The target is a molybdopterin-binding protein from Bacteroidota.

Target sequence: MKLQAADLARMKRVTVSMKDRDGNEHAYTGVAVGEILEMAGVTTGKHLRGENLTKYMLVKCADGYEVLFSLAELDADFTDRTVIVADQSEGKPLPPGKGPFRLVVPGEKKPARCSFQVTELVIKFAKE

Starting minibinder sequence: GLSKAELMRKAEREMYIAMMRALRKAHKALGLDYDHEVFEEFEEKNKPVIELMKKALREAIEKQ

Predicted complex (target, then binder):
């Protein structure tokens, strides 16, 4: 799924707090990844079981950087952590080096999966 | 019609994408890991150079 501003603007907006590199909490606004996956008809909630637990989301960035998440770590039935695709920080658009979209992973100790310039989310199976 | 401010934001975004792609490729060529922490450290250490590049972009847009 390629990320479009119009699509995210039509979805439920949430704000989460995450500690940045400066050591301070910053408010990020966007759409929960779980909601994006549910809208796209991806396996979520009570259907996320058995072999479906080997499904993962590949996050693609404009510079070619990629990270992944299991579907379980993005699902409200499995975690209280809300991972979002953000387009705003402190009520303003993200800076050019980080936006228009970034991933925000509250509470994750290393920020390597809080990737910048996110362009596409791809669902894959770990099974052959 | 994009305004000059919109053109500047677009130009800066393209500059960052190009710079990050170059940084990623250089790290891969040396067998070094790249992630966005690597980019953030690079940005911090080279802030004066990046600001000069932004200034050059602003001047190019103002000449339009």
């Amino acid at each position: 799924m390629k990320l479009q501003a119009a699509d995210l603007a039509r979805m439920k907006r949430v704000t989460v707090s995450m500690k940045d590199r400066d050591g301070n909490e910053h408010a990020y606004t966007g759409v929960a990844v779980g909601e994006i996956l549910e809208m796209a008809g991806v396996t979520t909630g009570k259907h996320l079981r058995g072999e479906n637990l080997t499904k993962y989301m590949l996050v693609k960035c404009a510079d070619g950087y990629e990270v992944l998440f299991s579907l379980a770590e993005l699902d409200a039935d499995f975690t209280d952590r809300t991972v979002i695709v953000a387009d705003q920080s402190e009520g303003k658009p993200l800076p050019p080096g980080k936006g228009p979209f970034r991933l925000v992973v509250p509470g994750e100790k290393k920020p390597a999966r809080c990737s910048f310039q996110v362009t596409e989310l791809v669902i894959k199976f770990a099974k052959e | 019609g994009l305004s000059k401010a919109e053109l500047m934001r677009k130009a800066e975004r393209e500059m960052y994408i190009a710079m990050m792609r170059a940084l990623r490729k250089a790290h891969k060529a040396l067998g070094l890991d790249y992630d966005h922490e690597v980019f953030e450290e690079f940005e911090e250490k080279n802030k004066p150079v990046i600001e000069l590049m932004k200034k050059a972009l602003r001047e190019a847009i103002e000449k339009q």

Every structure here is a computed model of target and binder together, and every binding outcome is a prediction drawn from those models rather than a measurement.

What happens when the binder's tyrosine 16 and tyrosine 34 both change to histidine? Tyr16, in the first helix, lies against the target's Pro96 and Gly97, while Tyr34, in the loop, hydrogen-bonds to the target's Asp63 and rests on its Tyr65. The variant is predicted to bind worse, and the model cannot place it reliably. The smaller, more polar rings may fill these sites less well. The starting design remains the template, the best design so far and the base for the next mutations.

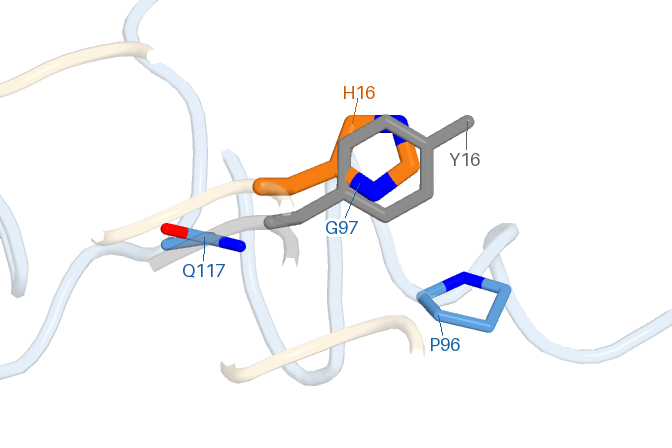
Tyrosine 16 to histidine near the target's Pro96, Gly97 and Gln117, with the old side chain gray, the new one orange and target residues blue. Throughout, dashed lines are the polar contacts of just the one model drawn; some don't hold up in repeat predictions, and the text doesn't count them.

How does the binder fare with arginine 13 to glutamate and histidine 36 to arginine? Arg13 touches the target's Pro100. His36, in the second helix, nestles among the target's Cys61, Tyr65, Ser115 and Phe116, hydrogen-bonding to Asp63 and the Phe116 backbone. Predicted binding is worse, with no dependable arrangement of the complex. A long arginine may not fit where a compact ring does, though the charge reversal at 13 could also contribute.

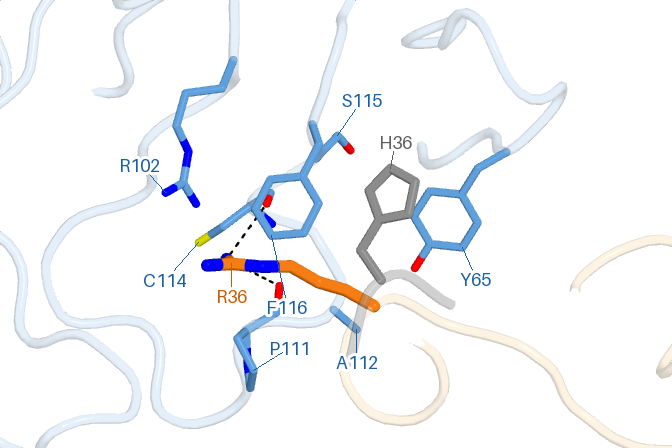
Histidine 36 to arginine, with target residues including Tyr65, Arg102 and Phe116.

What about arginine 24 to lysine, glutamate 40 to leucine and glutamate 44 to glycine? The binder's Arg24 touches the target's Gly64. Glu40 lies against the target's Arg21 and Phe116 and forms a salt bridge with its Lys98, while Glu44 pairs with that same Arg21. This variant is predicted to bind far worse, and its position on the target is uncertain. Removing acids that face positive charges is a plausible cause, and glycine tends to loosen a helix.

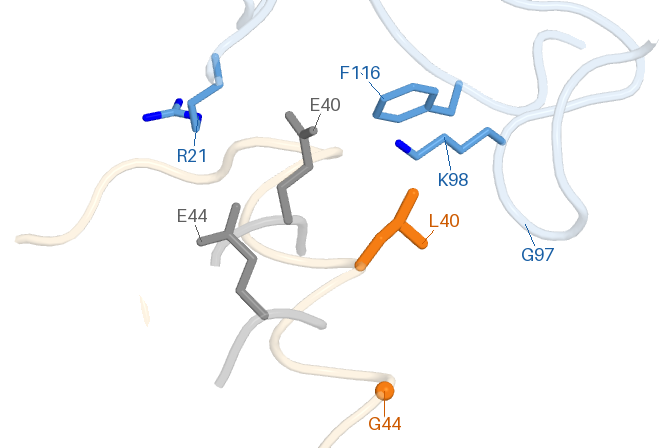
Glutamate 40 to leucine and glutamate 44 to glycine, near the target's Arg21, Lys98 and Phe116.

What do aspartate 35 to phenylalanine and glutamate 41 to tryptophan do? The binder's Asp35 rests on the target's Tyr65, and Glu41 only grazes the target's Arg21. The prediction is for worse binding. Phe35 reaches the target's Tyr65 and Ala112, and Trp41 lies on its Arg21, against which the binder's Glu44 no longer packs. The added contact may not repay the loss of negative charge.

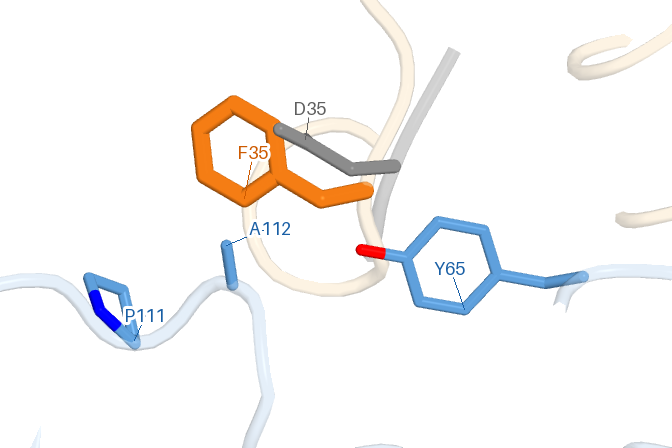
Aspartate 35 to phenylalanine beside the target's Tyr65, Pro111 and Ala112.

How do arginine 9 to tyrosine and isoleucine 17 to threonine affect the first helix? Arg9 hardly reaches the target's Pro96, and Ile17 sits against its Ala62. The variant is predicted to bind better and becomes the template. Tyr9 lies on the target's Pro95 and Pro96 and hydrogen-bonds to its Leu94 backbone. Thr17 keeps the Ala62 contact and adds a hydrogen bond to the target's Gln117, while the binder's Arg13 gains contacts with the target's Pro96 and Gly99. Aromatic rings stack well on proline, and threonine offers a hydroxyl that isoleucine lacks, so either mutation could be responsible.

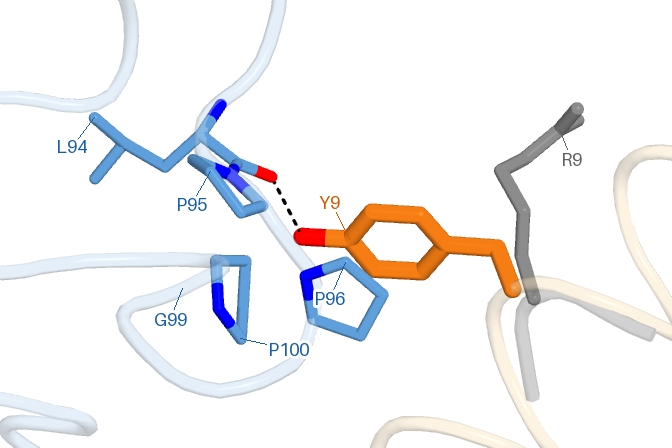
Arginine 9 to tyrosine beside the target's Leu94, Pro95 and Pro96.

What follows from arginine 13 to glutamine, proline 48 to glycine and arginine 58 to lysine? The binder's Arg13 now touches the target's Pro96 and Pro100 and hydrogen-bonds to its Gly99 backbone; the other two make no lasting contact. Binding is predicted to be worse. Gln13 keeps the hydrogen bond but leaves the prolines. That loss might matter, but so might the changes in the second helix.

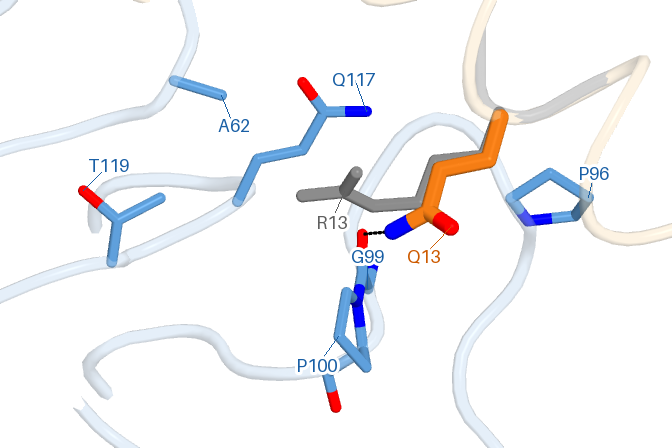
Arginine 13 to glutamine near the target's Pro96, Gly99 and Pro100.

And if arginine 13 to glutamine comes with glutamate 59 to lysine and lysine 63 to alanine? The binder's Arg13 has the same contacts as before, while its Glu59 and Lys63 lie away from the target. This combination is predicted to bind better, and all three mutations enter the template. Gln13 gives up the arginine's contacts, and its backbone hydrogen-bonds to the target's Gln117. The other two still make no steady contact. Since glutamine appears in both this variant and the previous one, the accompanying mutations evidently matter, in a way the contacts do not explain.

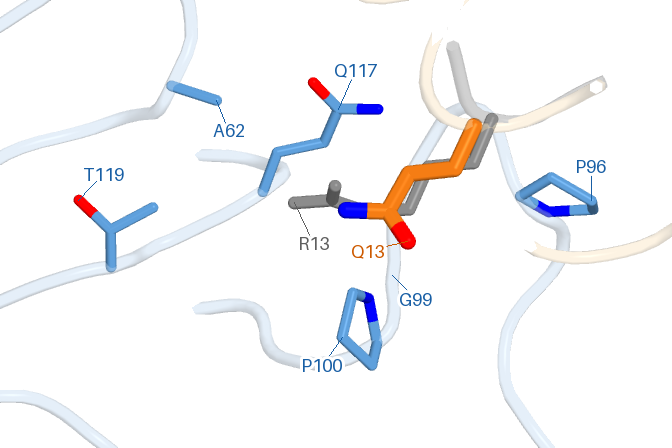
Arginine 13 to glutamine, with the target's Gly99, Pro100 and Gln117.

What is the effect of methionine 20 to arginine together with histidine 36 to arginine? The binder's Met20 lies against the target's Asp63 and Phe116, both also hydrogen-bond partners of His36. Predicted binding is far worse. Arg20 keeps the methionine's contacts and bonds to the target's Gly97 backbone. Arg36 bonds to the target's Cys114 backbone, but loses the histidine's hydrogen bonds and approaches the target's Arg102. The binder's Tyr34 also lets go of Asp63. Charge repulsion and the disrupted bonding probably outweigh the gains.

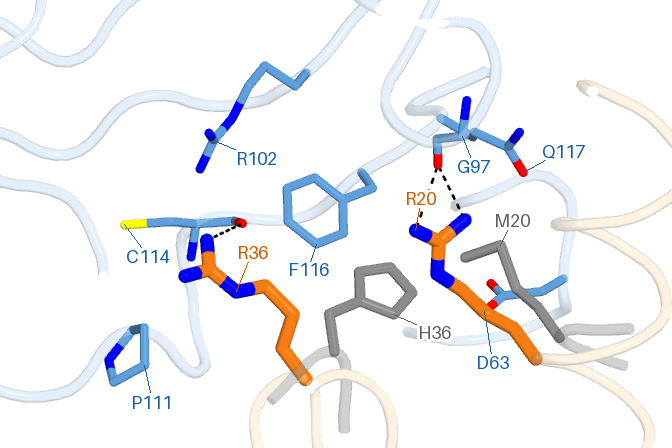
Histidine 36 and methionine 20 to arginine, near the target's Asp63, Arg102 and Phe116.

What comes of leucine 23 to valine, leucine 32 to glutamate and arginine 58 to lysine? None of these binder residues steadily touches the target. The variant is predicted to bind worse. The replacements make no contact either, yet the binder's Tyr16 slips off the target's Pro96, and its Phe39 off the target's Phe116. The leucines may help support the binder's own fold.

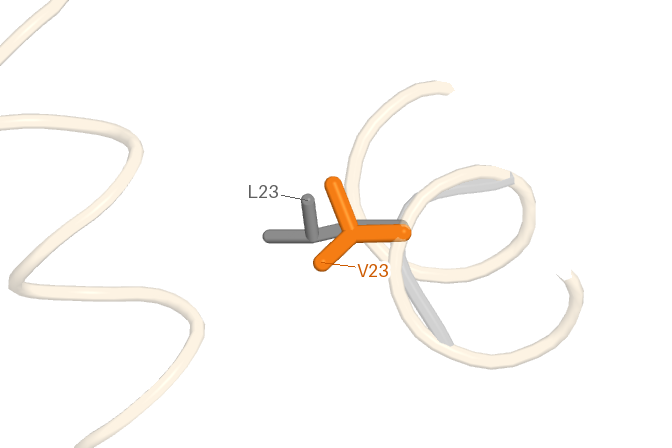
Leucine 23 to valine, with no target residue close enough to draw.

What if glutamine 13 to arginine and threonine 17 to isoleucine restore two starting residues? Both Gln13, through its backbone, and Thr17 hydrogen-bond to the target's Gln117. The model predicts worse binding. Arg13 regains the target's Pro96, Pro100 and Gly99, and Ile17 touches its Ala62, but neither bonds to Gln117. This suggests that polar contact with Gln117 is worth keeping.

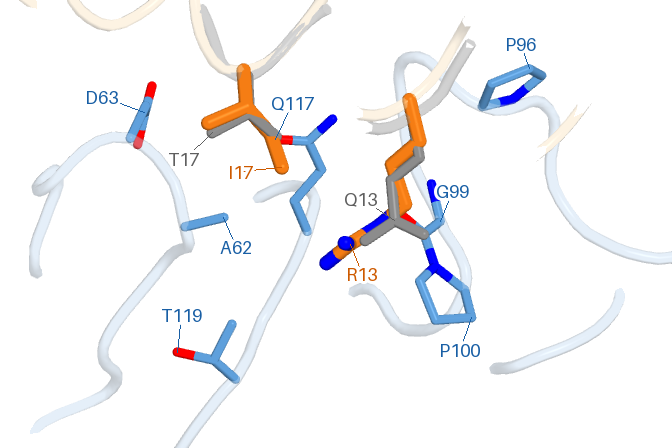
Glutamine 13 to arginine and threonine 17 to isoleucine, near the target's Ala62, Pro100 and Gln117.

How does the template respond to arginine 24 to aspartate and aspartate 35 to glutamate? The binder's Arg24 hydrogen-bonds to the backbone of the target's Asp63 and touches its Gly64, while Asp35 rests on its Tyr65. The result is far worse predicted binding. Glu35 keeps its contact, but Asp24 loses touch with the target, and the binder's Tyr34 loses its bond to Asp63. A short acid seems poorly suited to reaching a carbonyl on an acidic loop.

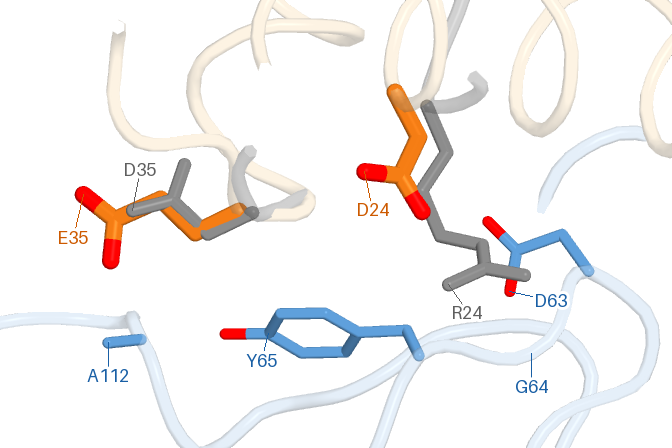
Aspartate 35 to glutamate and arginine 24 to aspartate, beside the target's Asp63, Gly64 and Tyr65.

Where do glutamate 14 to lysine, proline 48 to glycine and glutamate 62 to aspartate lead? None of these binder positions has a stable target contact. Binding is predicted to be worse. The new residues also stay clear of the target, and the small contact gains elsewhere do not explain the result.

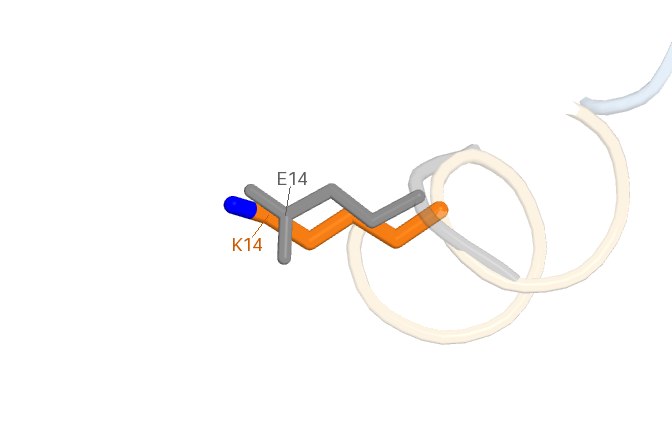
Glutamate 14 to lysine, with no target residue near enough to show.

What happens with tyrosine 34 to leucine, glutamate 37 to leucine and glutamate 41 to glutamine? The binder's Tyr34 engages the target's Asp63 and Tyr65, Glu37 touches its Pro111, and Glu41 brushes its Arg21. This variant is predicted to bind far worse. Leu37 and Gln41 keep similar contacts, but Leu34 scarcely reaches Tyr65 and cannot bond to Asp63, which instead gains a salt bridge from the binder's Arg24. Losing the tyrosine is a likely cause, though two negative charges disappear as well.

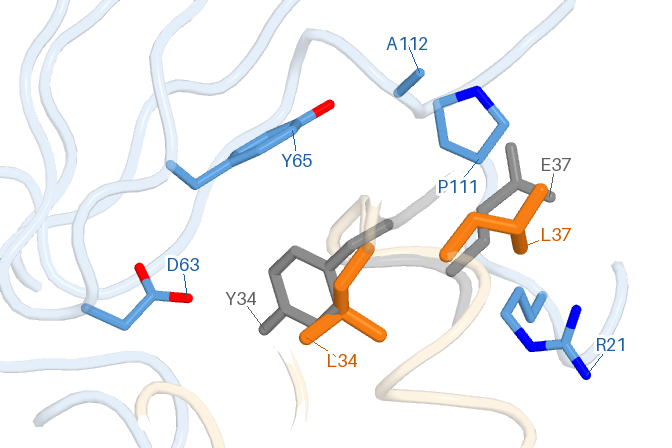
Glutamate 37 and tyrosine 34 to leucine, near the target's Asp63, Tyr65 and Pro111.

What about glutamine 13 to arginine paired with glutamate 44 to valine? The binder's Gln13 backbone bonds to the target's Gln117, and Glu44 forms a salt bridge with the target's Arg21. Worse binding is predicted. Arg13 trades its bond for contact with the target's Pro96 and Pro100, while uncharged Val44 only skims Arg21. Either lost polar interaction could account for the decline.

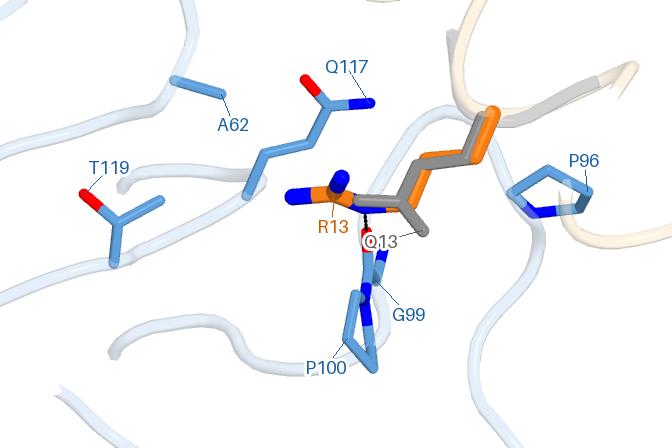
Glutamine 13 to arginine, with the target's Pro96, Pro100 and Gln117.

How do tyrosine 34 to histidine, histidine 36 to phenylalanine and glutamate 40 to asparagine turn out? The binder's Tyr34 and His36 both hydrogen-bond to the target's Asp63, and Glu40 pairs with its Lys98. The variant is predicted to bind far worse, and no trustworthy complex emerges. Phenylalanine lacks histidine's hydrogen-bonding nitrogens and asparagine has no charge, so several anchors probably fail together.

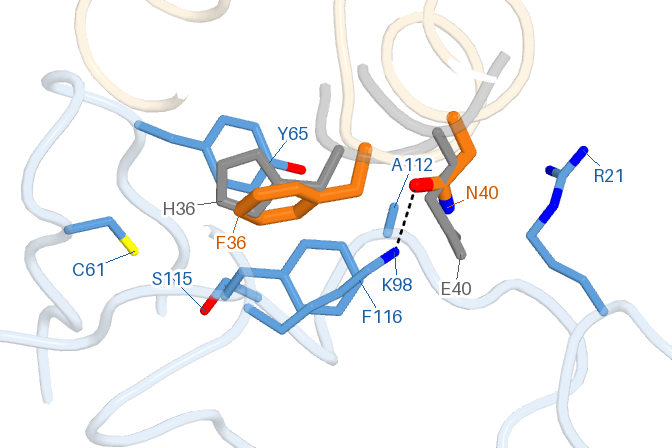
Histidine 36 to phenylalanine and glutamate 40 to asparagine, near the target's Tyr65, Lys98 and Phe116.

What is the outcome of tyrosine 34 to phenylalanine with glutamate 44 to leucine? The binder's Tyr34 holds the target's Asp63 and Tyr65, and Glu44 pairs with the target's Arg21. Predicted binding is far worse. Phe34 makes only glancing contact, and Leu44 leaves the interface. A ring without the hydroxyl appears insufficient at 34, although the lost salt bridge may share the blame.

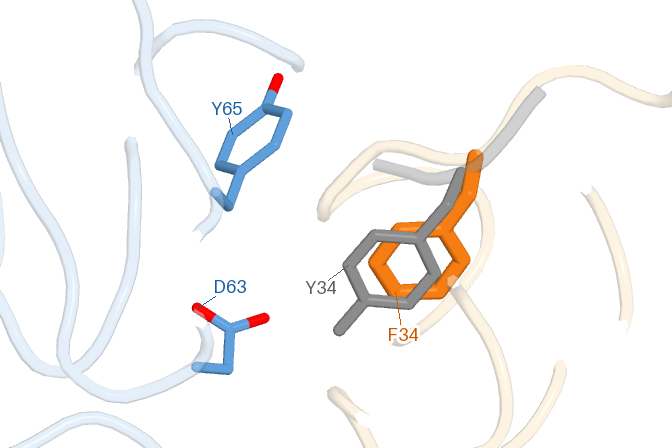
Tyrosine 34 to phenylalanine beside the target's Asp63 and Tyr65.

What do tyrosine 9 to lysine and tyrosine 16 to phenylalanine bring? The binder's Tyr9 bonds to the target's Leu94 backbone and covers its Pro95 and Pro96, while Tyr16 lies on Pro96 and Gly97. The prediction is far worse binding. Phe16 keeps its contacts, but Lys9 merely grazes the target's Pro93, and the binder's Gln13 loses its bond to the target's Gln117. Position 9 is the likelier cause, since a flexible lysine offers the prolines no flat face.

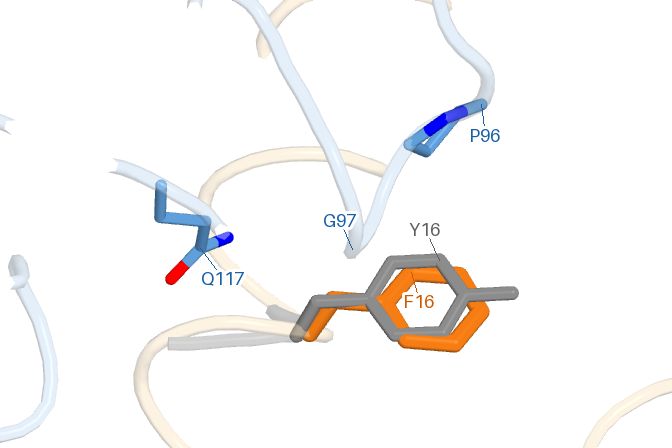
Tyrosine 16 to phenylalanine near the target's Pro96, Gly97 and Gln117.

How does the binder do with tyrosine 9 to histidine and glutamate 37 to alanine? Tyr9 spans the target's Leu94 to Pro96, and Glu37 touches its Pro111. This variant is predicted to bind far worse. His9 keeps only Pro96, and Ala37 hardly reaches Pro111. Histidine is probably too short to make tyrosine's backbone bond, and trimming position 37 may add to the loss.

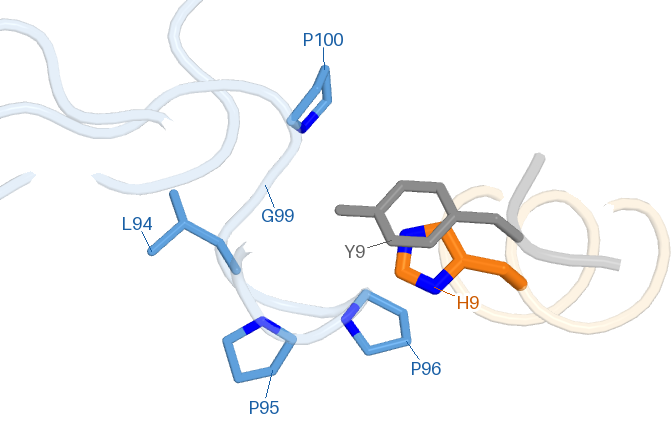
Tyrosine 9 to histidine beside the target's Leu94, Pro95 and Pro96.

The best design overall carries arginine 9 to tyrosine, arginine 13 to glutamine, isoleucine 17 to threonine, glutamate 59 to lysine and lysine 63 to alanine. It is predicted to bind far better than the starting design, and its interface is modeled with confidence.

Final sequence: GLSKAELMYKAEQEMYTAMMRALRKAHKALGLDYDHEVFEEFEEKNKPVIELMKKALRKAIEAQ

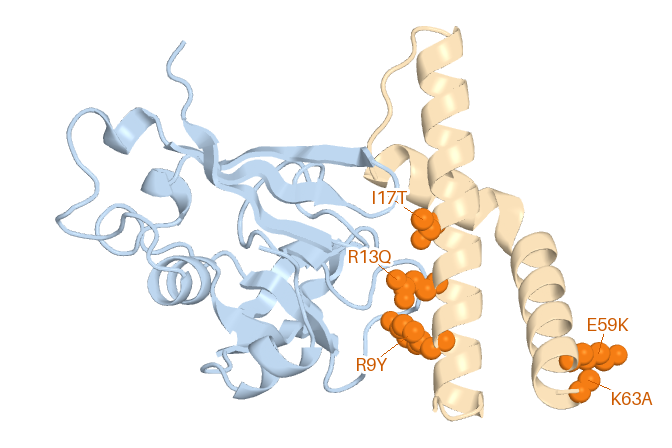
The whole final complex, with the target pale blue, the binder pale orange and side chains that differ from the start as orange spheres.

Every variant combines mutations, so preferences at single positions are inferences. Along the binder's first helix, the predictions favor tyrosine at 9 and an aromatic ring at 16 against the target's Leu94 to Gly97 loop, with Gln13 and Thr17 engaging the target's Gln117. The binder's Met20 lies against the target's Asp63 and Phe116, and its Arg21 and Arg24 reach the backbone of the target's Ala62 and Asp63.

In the binder's loop and second helix, the predictions favor Tyr34 and His36 as hydrogen-bond donors to the target's Asp63, Phe39 against its Phe116, and glutamates at 40 and 44 facing its Lys98 and Arg21. They argue against arginine at 36, an acid at 24, losing the tyrosine at 9 or 34, and giving up the second helix's acids for uncharged side chains. They also favor keeping the binder's Leu23, Leu32 and Pro48, since variants that change them are predicted to bind worse even though none steadily touches the target.